Client: The target is UPF0235 protein DD725_08805, from bacteria.

Target sequence: MTNSNSSKSKLPFLTEGKDGIVLKLYIQPRASKNEIAGIHDNSALKIRLTSPPVDGAANSACIKFLAAILGIRKNQIEITVGQKSRVKLVQITGRLLEEVENSLLEYL

Starting binder: EMRLTEDLEERFARAIRDGGSNKEVDELMEAFEKQIDRARESSPEARRLYERMLFNEVSEYMRAKSEARQ

Predicted structure:
């Protein structure tokens, strides 16, 4: 357990940053259901959202979905980059990297 | 229009190198998204190329942020 907490995750879309876990996302809006859809381009967690691709709606749906998946509060999730992009960096606080890895691996 | 995409790529690299703010990176990403949207209407191959370029730049930004804590 100890050496596995180097700054690298076994998942390519996760890393541990200074202020928390950083997650790289690829968003596909207007989907038939909210779901984790695998790994996009071997580099990002692909997430389908039912929301339209309008600015705040997709971001709110993304945060709500991730909070539910990870079992954490919405205020522990912040989109730090990509507010208006299909590619987003998200910061997650209050969880260990391994915990986030294990939660997301259930869907991959 | 390829020259515009190459200009955005260079600006992205400079922002990454110089520790650019999340806001600056967001603006560059938005500019890339506009190029992707333009390409979507005329050339699926160009659209895929621009998406890959954007994705690569964000990946480099993520790596740089992770490493800059040294």
């Amino acid at each position: 357990m100890t050496n596995s907490n180097s700054s690298k995750s076994k998942l390519p879309f996760l890393t541990e940053g200074k202020d928390g876990i950083v997650l790289k996302l690829y968003i596909q809006p207007r989907a038939s259901k909210n779901e984790i859809a695998g790994i996009h381009d071997n580099s990002a967690l692909k997430i389908r959202l039912t929301s339209p691709p309008v600015d705040g709606a997709a971001n709110s749906a993304c945060i709500k979905f991730l909070a539910a998946i990870l079992g954490i509060r919405k205020n522990q999730i912040e989109i730090t980059v990509g507010q208006k992009s299909r590619v987003k960096l998200v910061q997650i606080t209050g969880r260990l990297l391994e915990e986030v890895e294990n939660s997301l691996l259930e869907y991959l | 229009e390829m020259r515009l995409t190459e200009d955005l790529e260079e600006r992205f690299a400079r922002a990454i190198r110089d520790g650019g703010s999340n806001k600056e990176v967001d603006e560059l990403m938005e500019a890339f998204e506009k190029q992707i949207d333009r390409a979507r209407e005329s050339s699926p191959e160009a659209r895929r190329l621009y998406e890959r370029m954007l994705f690569n730049e964000v990946s480099e930004y993520m790596r740089a942020k992770s490493e800059a804590r040294q």

Consultant: Every structure and every change in binding discussed here is computed, and none is measured in a lab.

Client: The first mutation is I36V. Ile36, in the binder's second helix, only grazes the target's Arg86. What happens?

Consultant: The variant comes out behind in the prediction, and its position on the target is uncertain. Valine is one carbon smaller, so it may support the binder's own helix packing less well. The faint contact alone explains little.

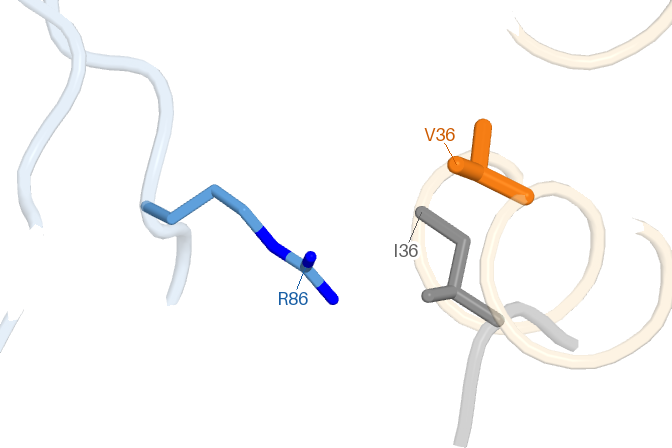
I36V near the target's Arg86, with the old side chain gray, the new one orange and target residues blue. Throughout, dashed lines are the polar contacts of just the one model drawn; only those that persist from model to model count as bonds in the text.

Client: What about M29K, in the same helix? Met29 lies against the target's Val81, Gly82, Ser85 and Val87.

Consultant: That is a large predicted loss, with no reliable placement of the binder. Lysine has a similar reach to methionine but ends in a charge, which is probably costly to bury beside two valines.

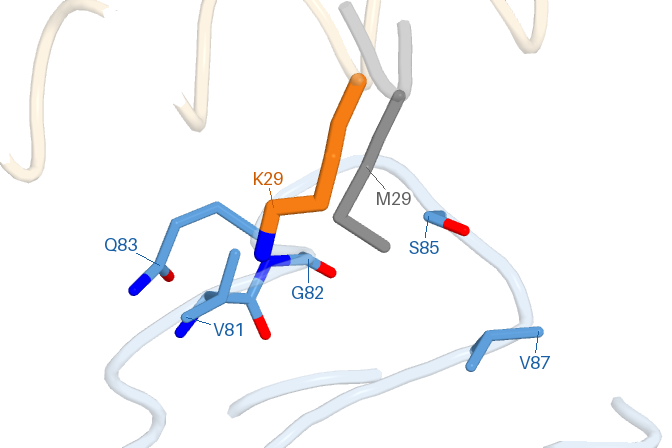
M29K laid onto the earlier design's pose, with the target's Val81, Gly82, Gln83, Ser85 and Val87.

Client: And N22H? The binder's Asn22 brushes the target's Thr80 and Val81.

Consultant: It is predicted to weaken binding, and no clear binding arrangement emerges. A histidine ring might fit awkwardly here, though such light contact is thin evidence.

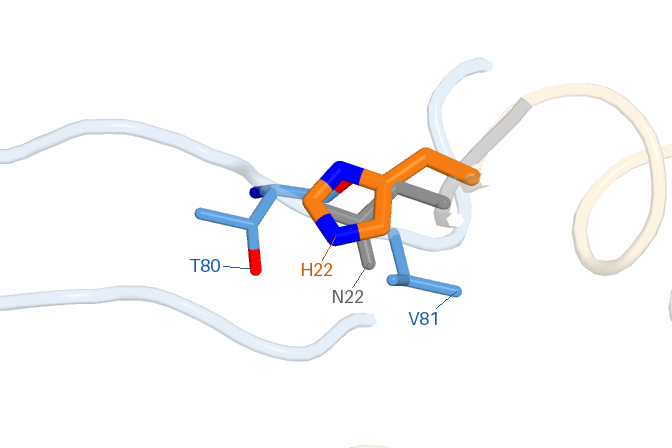
N22H beside the target's Thr80 and Val81.

Client: V25L exchanges one hydrophobic residue for another where the binder rests on the target's Val81. How does it fare?

Consultant: It is inferior by the score, and the docking is doubtful. Leucine reaches farther than valine, so the space beside Val81 may suit only a compact side chain.

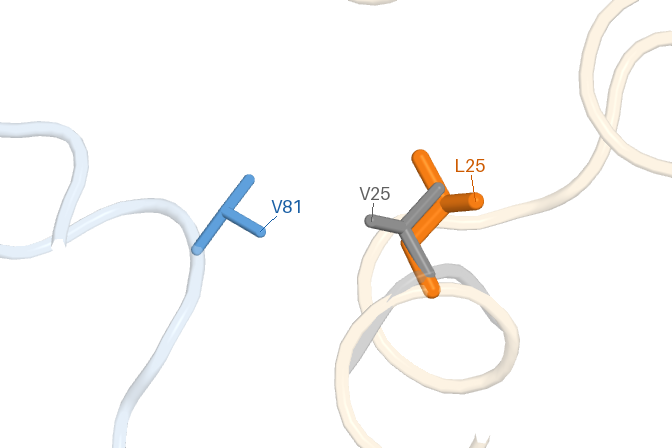
V25L next to the target's Val81.

Client: Take E33N. Glu33 lies along the target's Ser85 and Arg86, hydrogen-bonding to the serine and to the arginine's backbone, and forming a salt bridge with its side chain.

Consultant: The prediction puts this variant behind and leaves its placement unresolved. Asparagine is both shorter and uncharged, so either lost reach or lost charge could be responsible. This mutation alone cannot separate them.

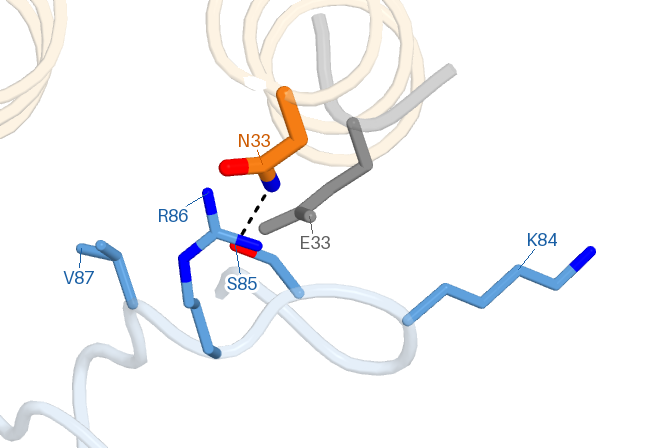
E33N with the target's Lys84, Ser85, Arg86 and Val87.

Client: What does D26V do? The binder's Asp26 touches the target's Val81 and Gln83 and hydrogen-bonds to the backbone of Gly82.

Consultant: It is predicted to be strongly deleterious, with no dependable model of the complex. Valine's side chain cannot hydrogen-bond, so it may leave the backbone of this target loop without a polar partner.

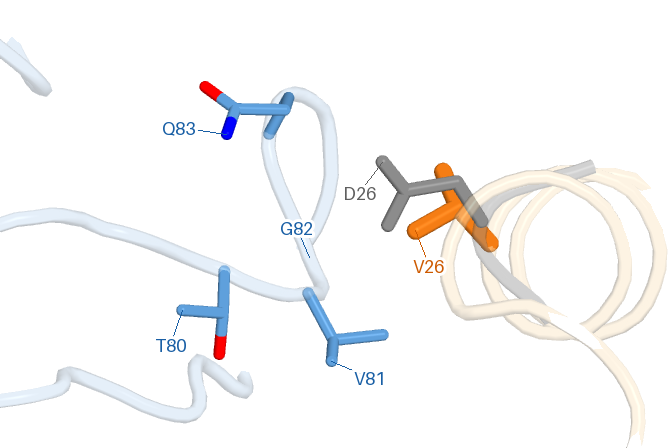
D26V laid onto the earlier design's pose, with the target's Thr80, Val81, Gly82 and Gln83.

Client: How about L28F? Leu28, also in the second helix, has no consistent contact with the target.

Consultant: It is a predicted loss, and the binder's position is uncertain. The contacts do not explain this, though a bulky ring could disturb packing within the binder.

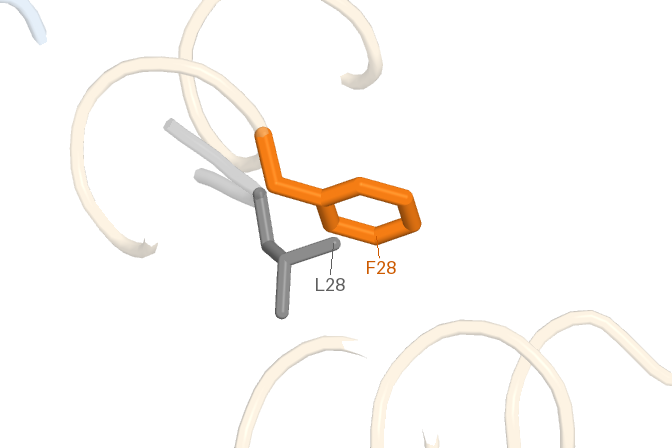
L28F, with no target residue close enough to be drawn.

Client: L54E is in the binder's third helix, where Leu54 sits against the target's Val87. What is the result?

Consultant: Predicted binding weakens, and the model settles on no convincing arrangement. A carboxylate is a poor neighbor for valine, so the likely cause is a charge placed in a hydrophobic contact.

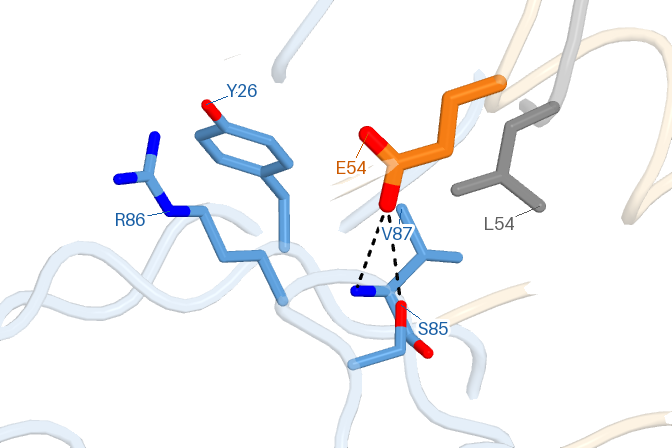
L54E with the target's Tyr26, Ser85, Arg86 and Val87.

Client: Now E33Q, again replacing the glutamate that engages the target's Ser85 and Arg86.

Consultant: This variant comes out ahead in the prediction and becomes the running best. Gln33 still lies against Ser85 and hydrogen-bonds to it, while the links to Arg86 disappear. Glutamine and asparagine are both neutral amides, but only glutamine keeps glutamate's length. That suggests reaching Ser85 matters more than carrying a charge.

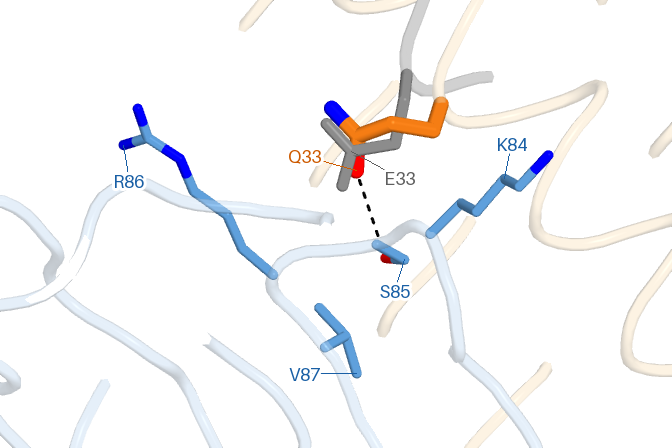
E33Q with the target's Lys84, Ser85, Arg86 and Val87.

Client: With Gln33 in place, what about V25W, S66Y and R69Y together? Val25 touches the target's Val81. In the third helix, Ser66 hydrogen-bonds to the target's Thr15 and the backbone of Glu16, and Arg69 leans on its Lys18.

Consultant: Together they fall far behind the running best in the prediction, and the binder cannot be placed with confidence. These large rings may crowd the interface. Trouble with tryptophan would fit the V25L result, but no single mutation can be blamed.

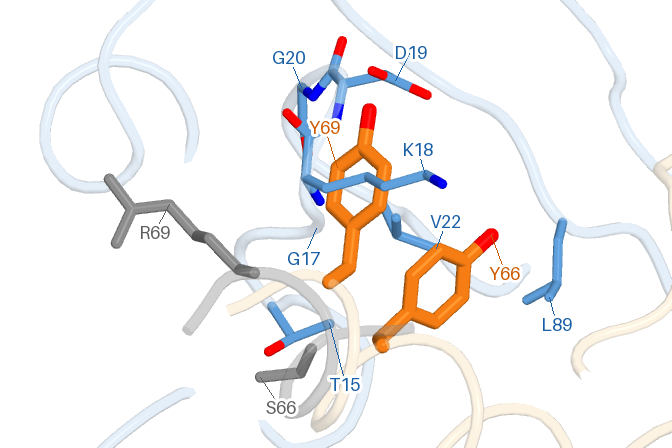
S66Y and R69Y laid onto the earlier design's pose, with target residues including Thr15, Gly17 and Lys18.

Client: And M62Y? The binder's Met62 nestles among the target's Phe13, Leu14, Thr15, Val22, Lys24 and Leu89.

Consultant: It is predicted to weaken binding greatly, leaving no trustworthy docking. Methionine can bend to follow this largely hydrophobic surface, whereas tyrosine's rigid ring and polar tip probably fit it poorly.

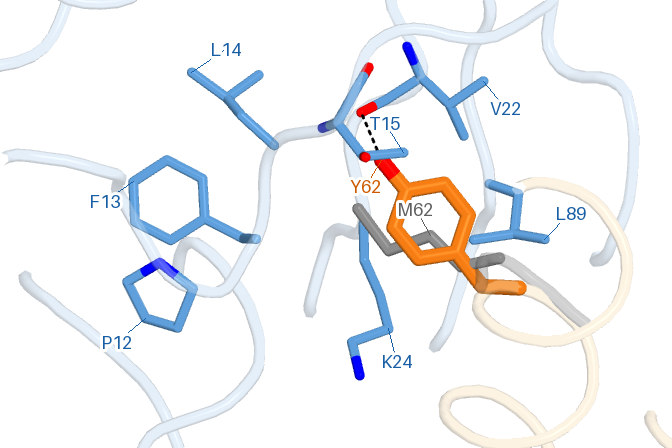
M62Y among target residues including Phe13, Leu14, Val22 and Leu89.

Client: E30R reverses a charge. The binder's Glu30 lies against the target's Lys84 and forms a salt bridge with it.

Consultant: The variant is far inferior by the score, and its binding geometry is unclear. Arginine would put a positive charge beside the lysine, plausibly turning attraction into repulsion.

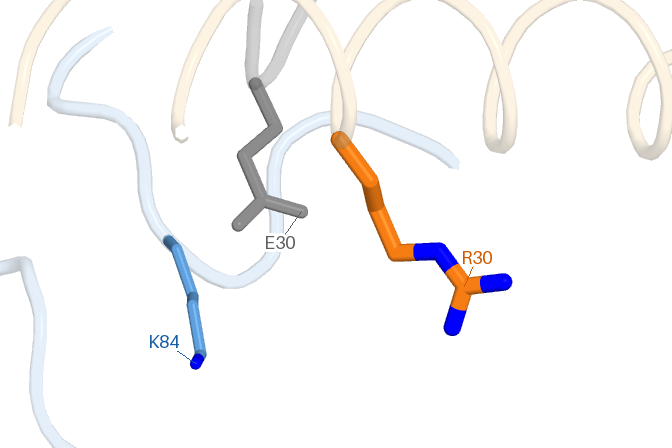
E30R beside the target's Lys84.

Client: What happens with E51G? In the running best, Glu51 makes only glancing contact with the target's Tyr26.

Consultant: The predicted loss is large, and the binder has no well-defined position. So faint a contact hardly accounts for that. Glycine favors helices poorly, so it may loosen the third helix, which supplies much of the interface.

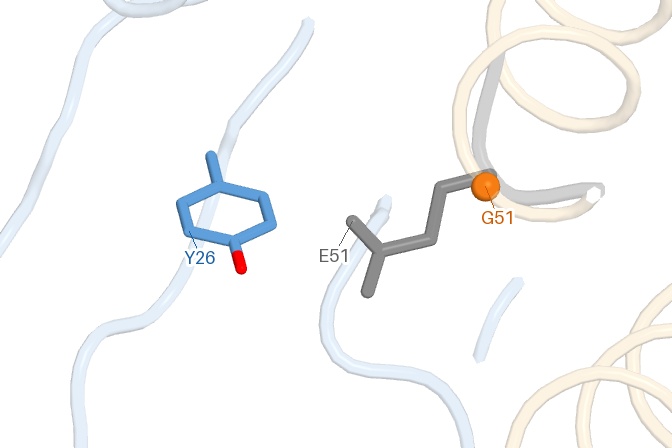
E51G laid onto the earlier design's pose, with the target's Tyr26.

Client: Consider D26S, E30D and F55S together. Asp26 touches the target's Val81 and Gln83 and hydrogen-bonds to the Gly82 and Gln83 backbone. Glu30 pairs with the target's Lys84, and Phe55 lies against its His40, Ala44 and Val87.

Consultant: The combination is predicted to be beneficial and becomes the running best, keeping Gln33. Ser26 hydrogen-bonds to the target's Gln83 and Thr80 backbone, while Asp30 touches Lys84 without the salt bridge. Ser55 hydrogen-bonds to the target's Lys24 through both side chain and backbone, and the binder's Lys65 now meets the target's Val22.

Smaller polar residues may let the helices seat better, although none of these mutations can take the credit alone. Unlike the earlier valine and arginine, they keep hydrogen bonding at position 26 and a negative charge at 30.

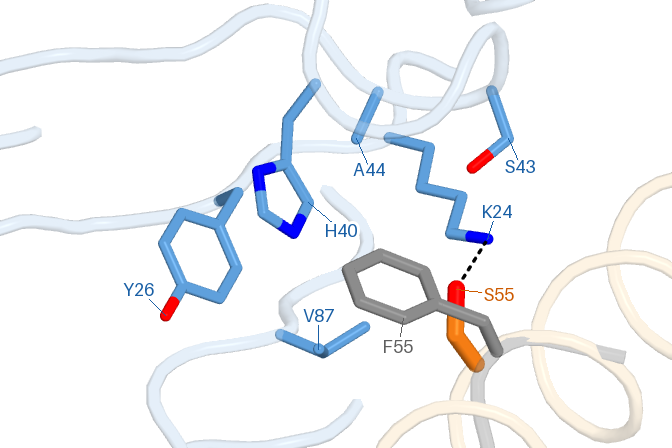
F55S with target residues including Lys24, His40, Ala44 and Val87.

Client: From there, what do V58I, K65N and Q70K do? Val58 rests on the target's Lys24, Val87 and Leu89, and Lys65 on its Val22. Gln70, at the binder's tail, has no regular partner.

Consultant: As a group they are predicted to be deleterious. Ile58 keeps Val87 and Leu89 but loses Lys24, Asn65 no longer holds Val22, and Lys70 gains nothing. The binder's Val25 also loses the target's Val81. Isoleucine might nudge the binder outward, or asparagine might lack lysine's long nonpolar stem, but their effects cannot be separated.

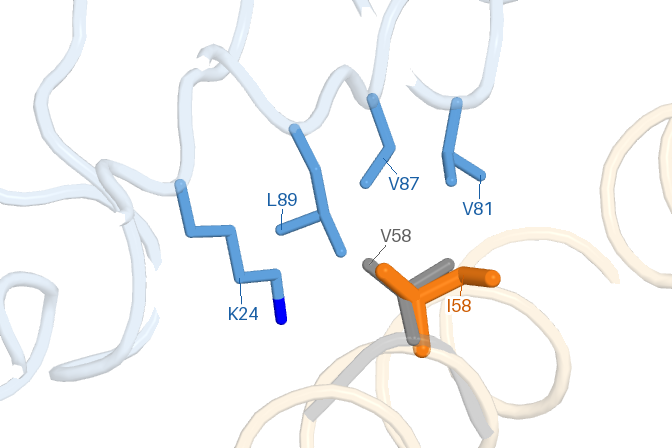
V58I with the target's Lys24, Val81, Val87 and Leu89.

Client: What about R40E? Arg40, in the binder's second helix, makes no lasting contact with the target in the running best.

Consultant: It is predicted to strengthen binding, so Glu40 is carried into a new running best. The glutamate has no direct partner either. Elsewhere, the binder's Ser26 loses its hydrogen bond to the target's Thr80, and Met62 loses touch with the target's Lys24, so contacts do not explain the gain. Longer-range electrostatics might, since in the starting design Arg40 sits near the target's like-charged Arg86.

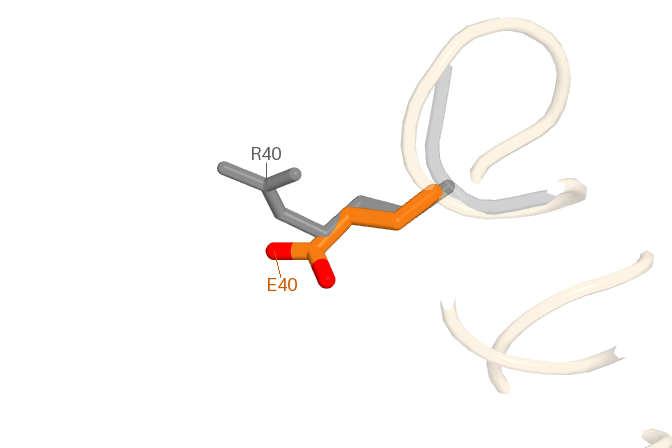
R40E, with no target residue close enough to be drawn.

Client: And S59E? The binder's Ser59 hydrogen-bonds to the target's Lys24.

Consultant: This one comes out behind in the prediction. Glu59 forms a salt bridge with Lys24, and the binder's Ser26 and Asp30 pick up contacts with the target's Gln83 and Lys84. However, Met62 loses the target's Phe13 and Leu14. The longer side chain may shift the helix, giving up hydrophobic packing worth more than the new charge pair.

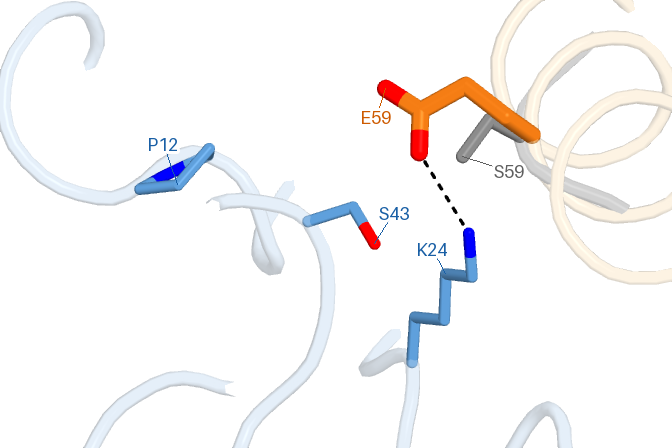
S59E with the target's Pro12, Lys24 and Ser43.

Client: How does R52M fare? Arg52, in the binder's third helix, forms a salt bridge with the target's Asp41.

Consultant: It is predicted to be neutral, and the running best keeps Arg52. Methionine only skims Asp41, so the salt bridge seems to contribute little, perhaps because water competes for both charges.

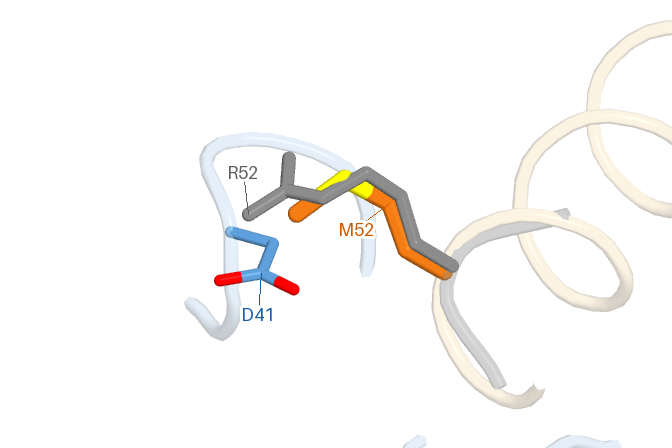
R52M beside the target's Asp41.

Client: What about E6R, E51D and M62Q together? Glu6, in the first helix, has no stable target contact. Glu51 now lies against the target's Tyr26 and hydrogen-bonds to it, while Met62 touches its Phe13, Leu14, Thr15, Val22 and Leu89.

Consultant: The result is a large predicted loss. Arg6 finds no partner, Asp51 scarcely reaches Tyr26, and Gln62 keeps only Val22 and Leu89. The binder's Lys65 and Ser66 also lose their packing against the target's Val22 and Thr15. A polar residue at 62 and a shorter one at 51 are both plausible causes, consistent with M62Y and E51G, but neither is isolated here.

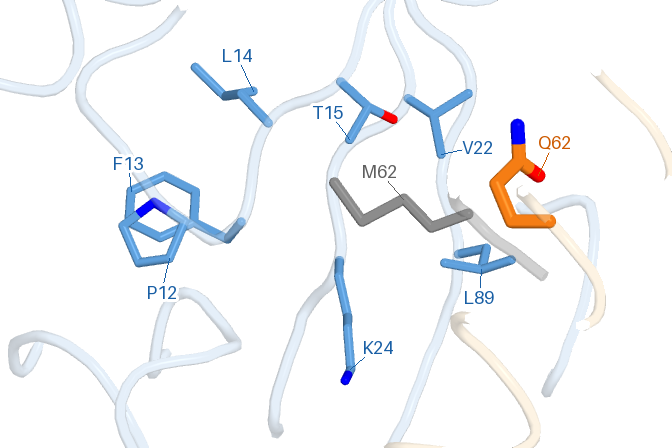
M62Q among target residues including Phe13, Leu14, Val22 and Leu89.

Client: Which design is best overall?

Consultant: The one carrying D26S, E30D, E33Q, R40E and F55S. It is far superior to the start by the score, and its interface is predicted with confidence.

Final binder: EMRLTEDLEERFARAIRDGGSNKEVSELMDAFQKQIDRAEESSPEARRLYERMLSNEVSEYMRAKSEARQ

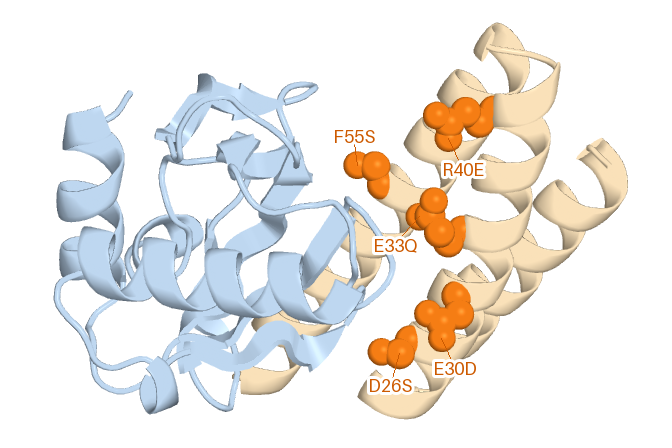
The whole final complex, with the target pale blue, the binder pale orange and the side chains that differ from the start as orange spheres.

Client: So what does this target want from a binder?

Consultant: The predictions favor two helices laying hydrophobic side chains across the target's strands. That means a compact Val25 and a flexible Met29 at the target's Val81, Val58 against its Val87 and Leu89, and Met62 on the patch around its Phe13, Leu14 and Val22. The binder's Tyr61 and Lys65 add packing at Leu89, while Ser66 and Arg69 meet the target's stretch from Thr15 to Lys18.

Around that core, they favor polar residues of suitable length: Gln33 reaching the target's Ser85, Glu51 reaching its Tyr26, and small serines at 55 and 59 for its Lys24. They also lean toward a polar residue at binder position 26 and acidic ones at 30 and 40, though the support for Ser26, Asp30 and Ser55 comes only as a group.

They disfavor charges at binder positions 29 and 54, extra bulk at 25 or 28, valine at 26, arginine at 30, glycine at 51 and tyrosine at 62. Salt bridges alone are a poor guide: one is given up in a predicted gain, one is removed with no predicted effect, and one is added in a predicted loss.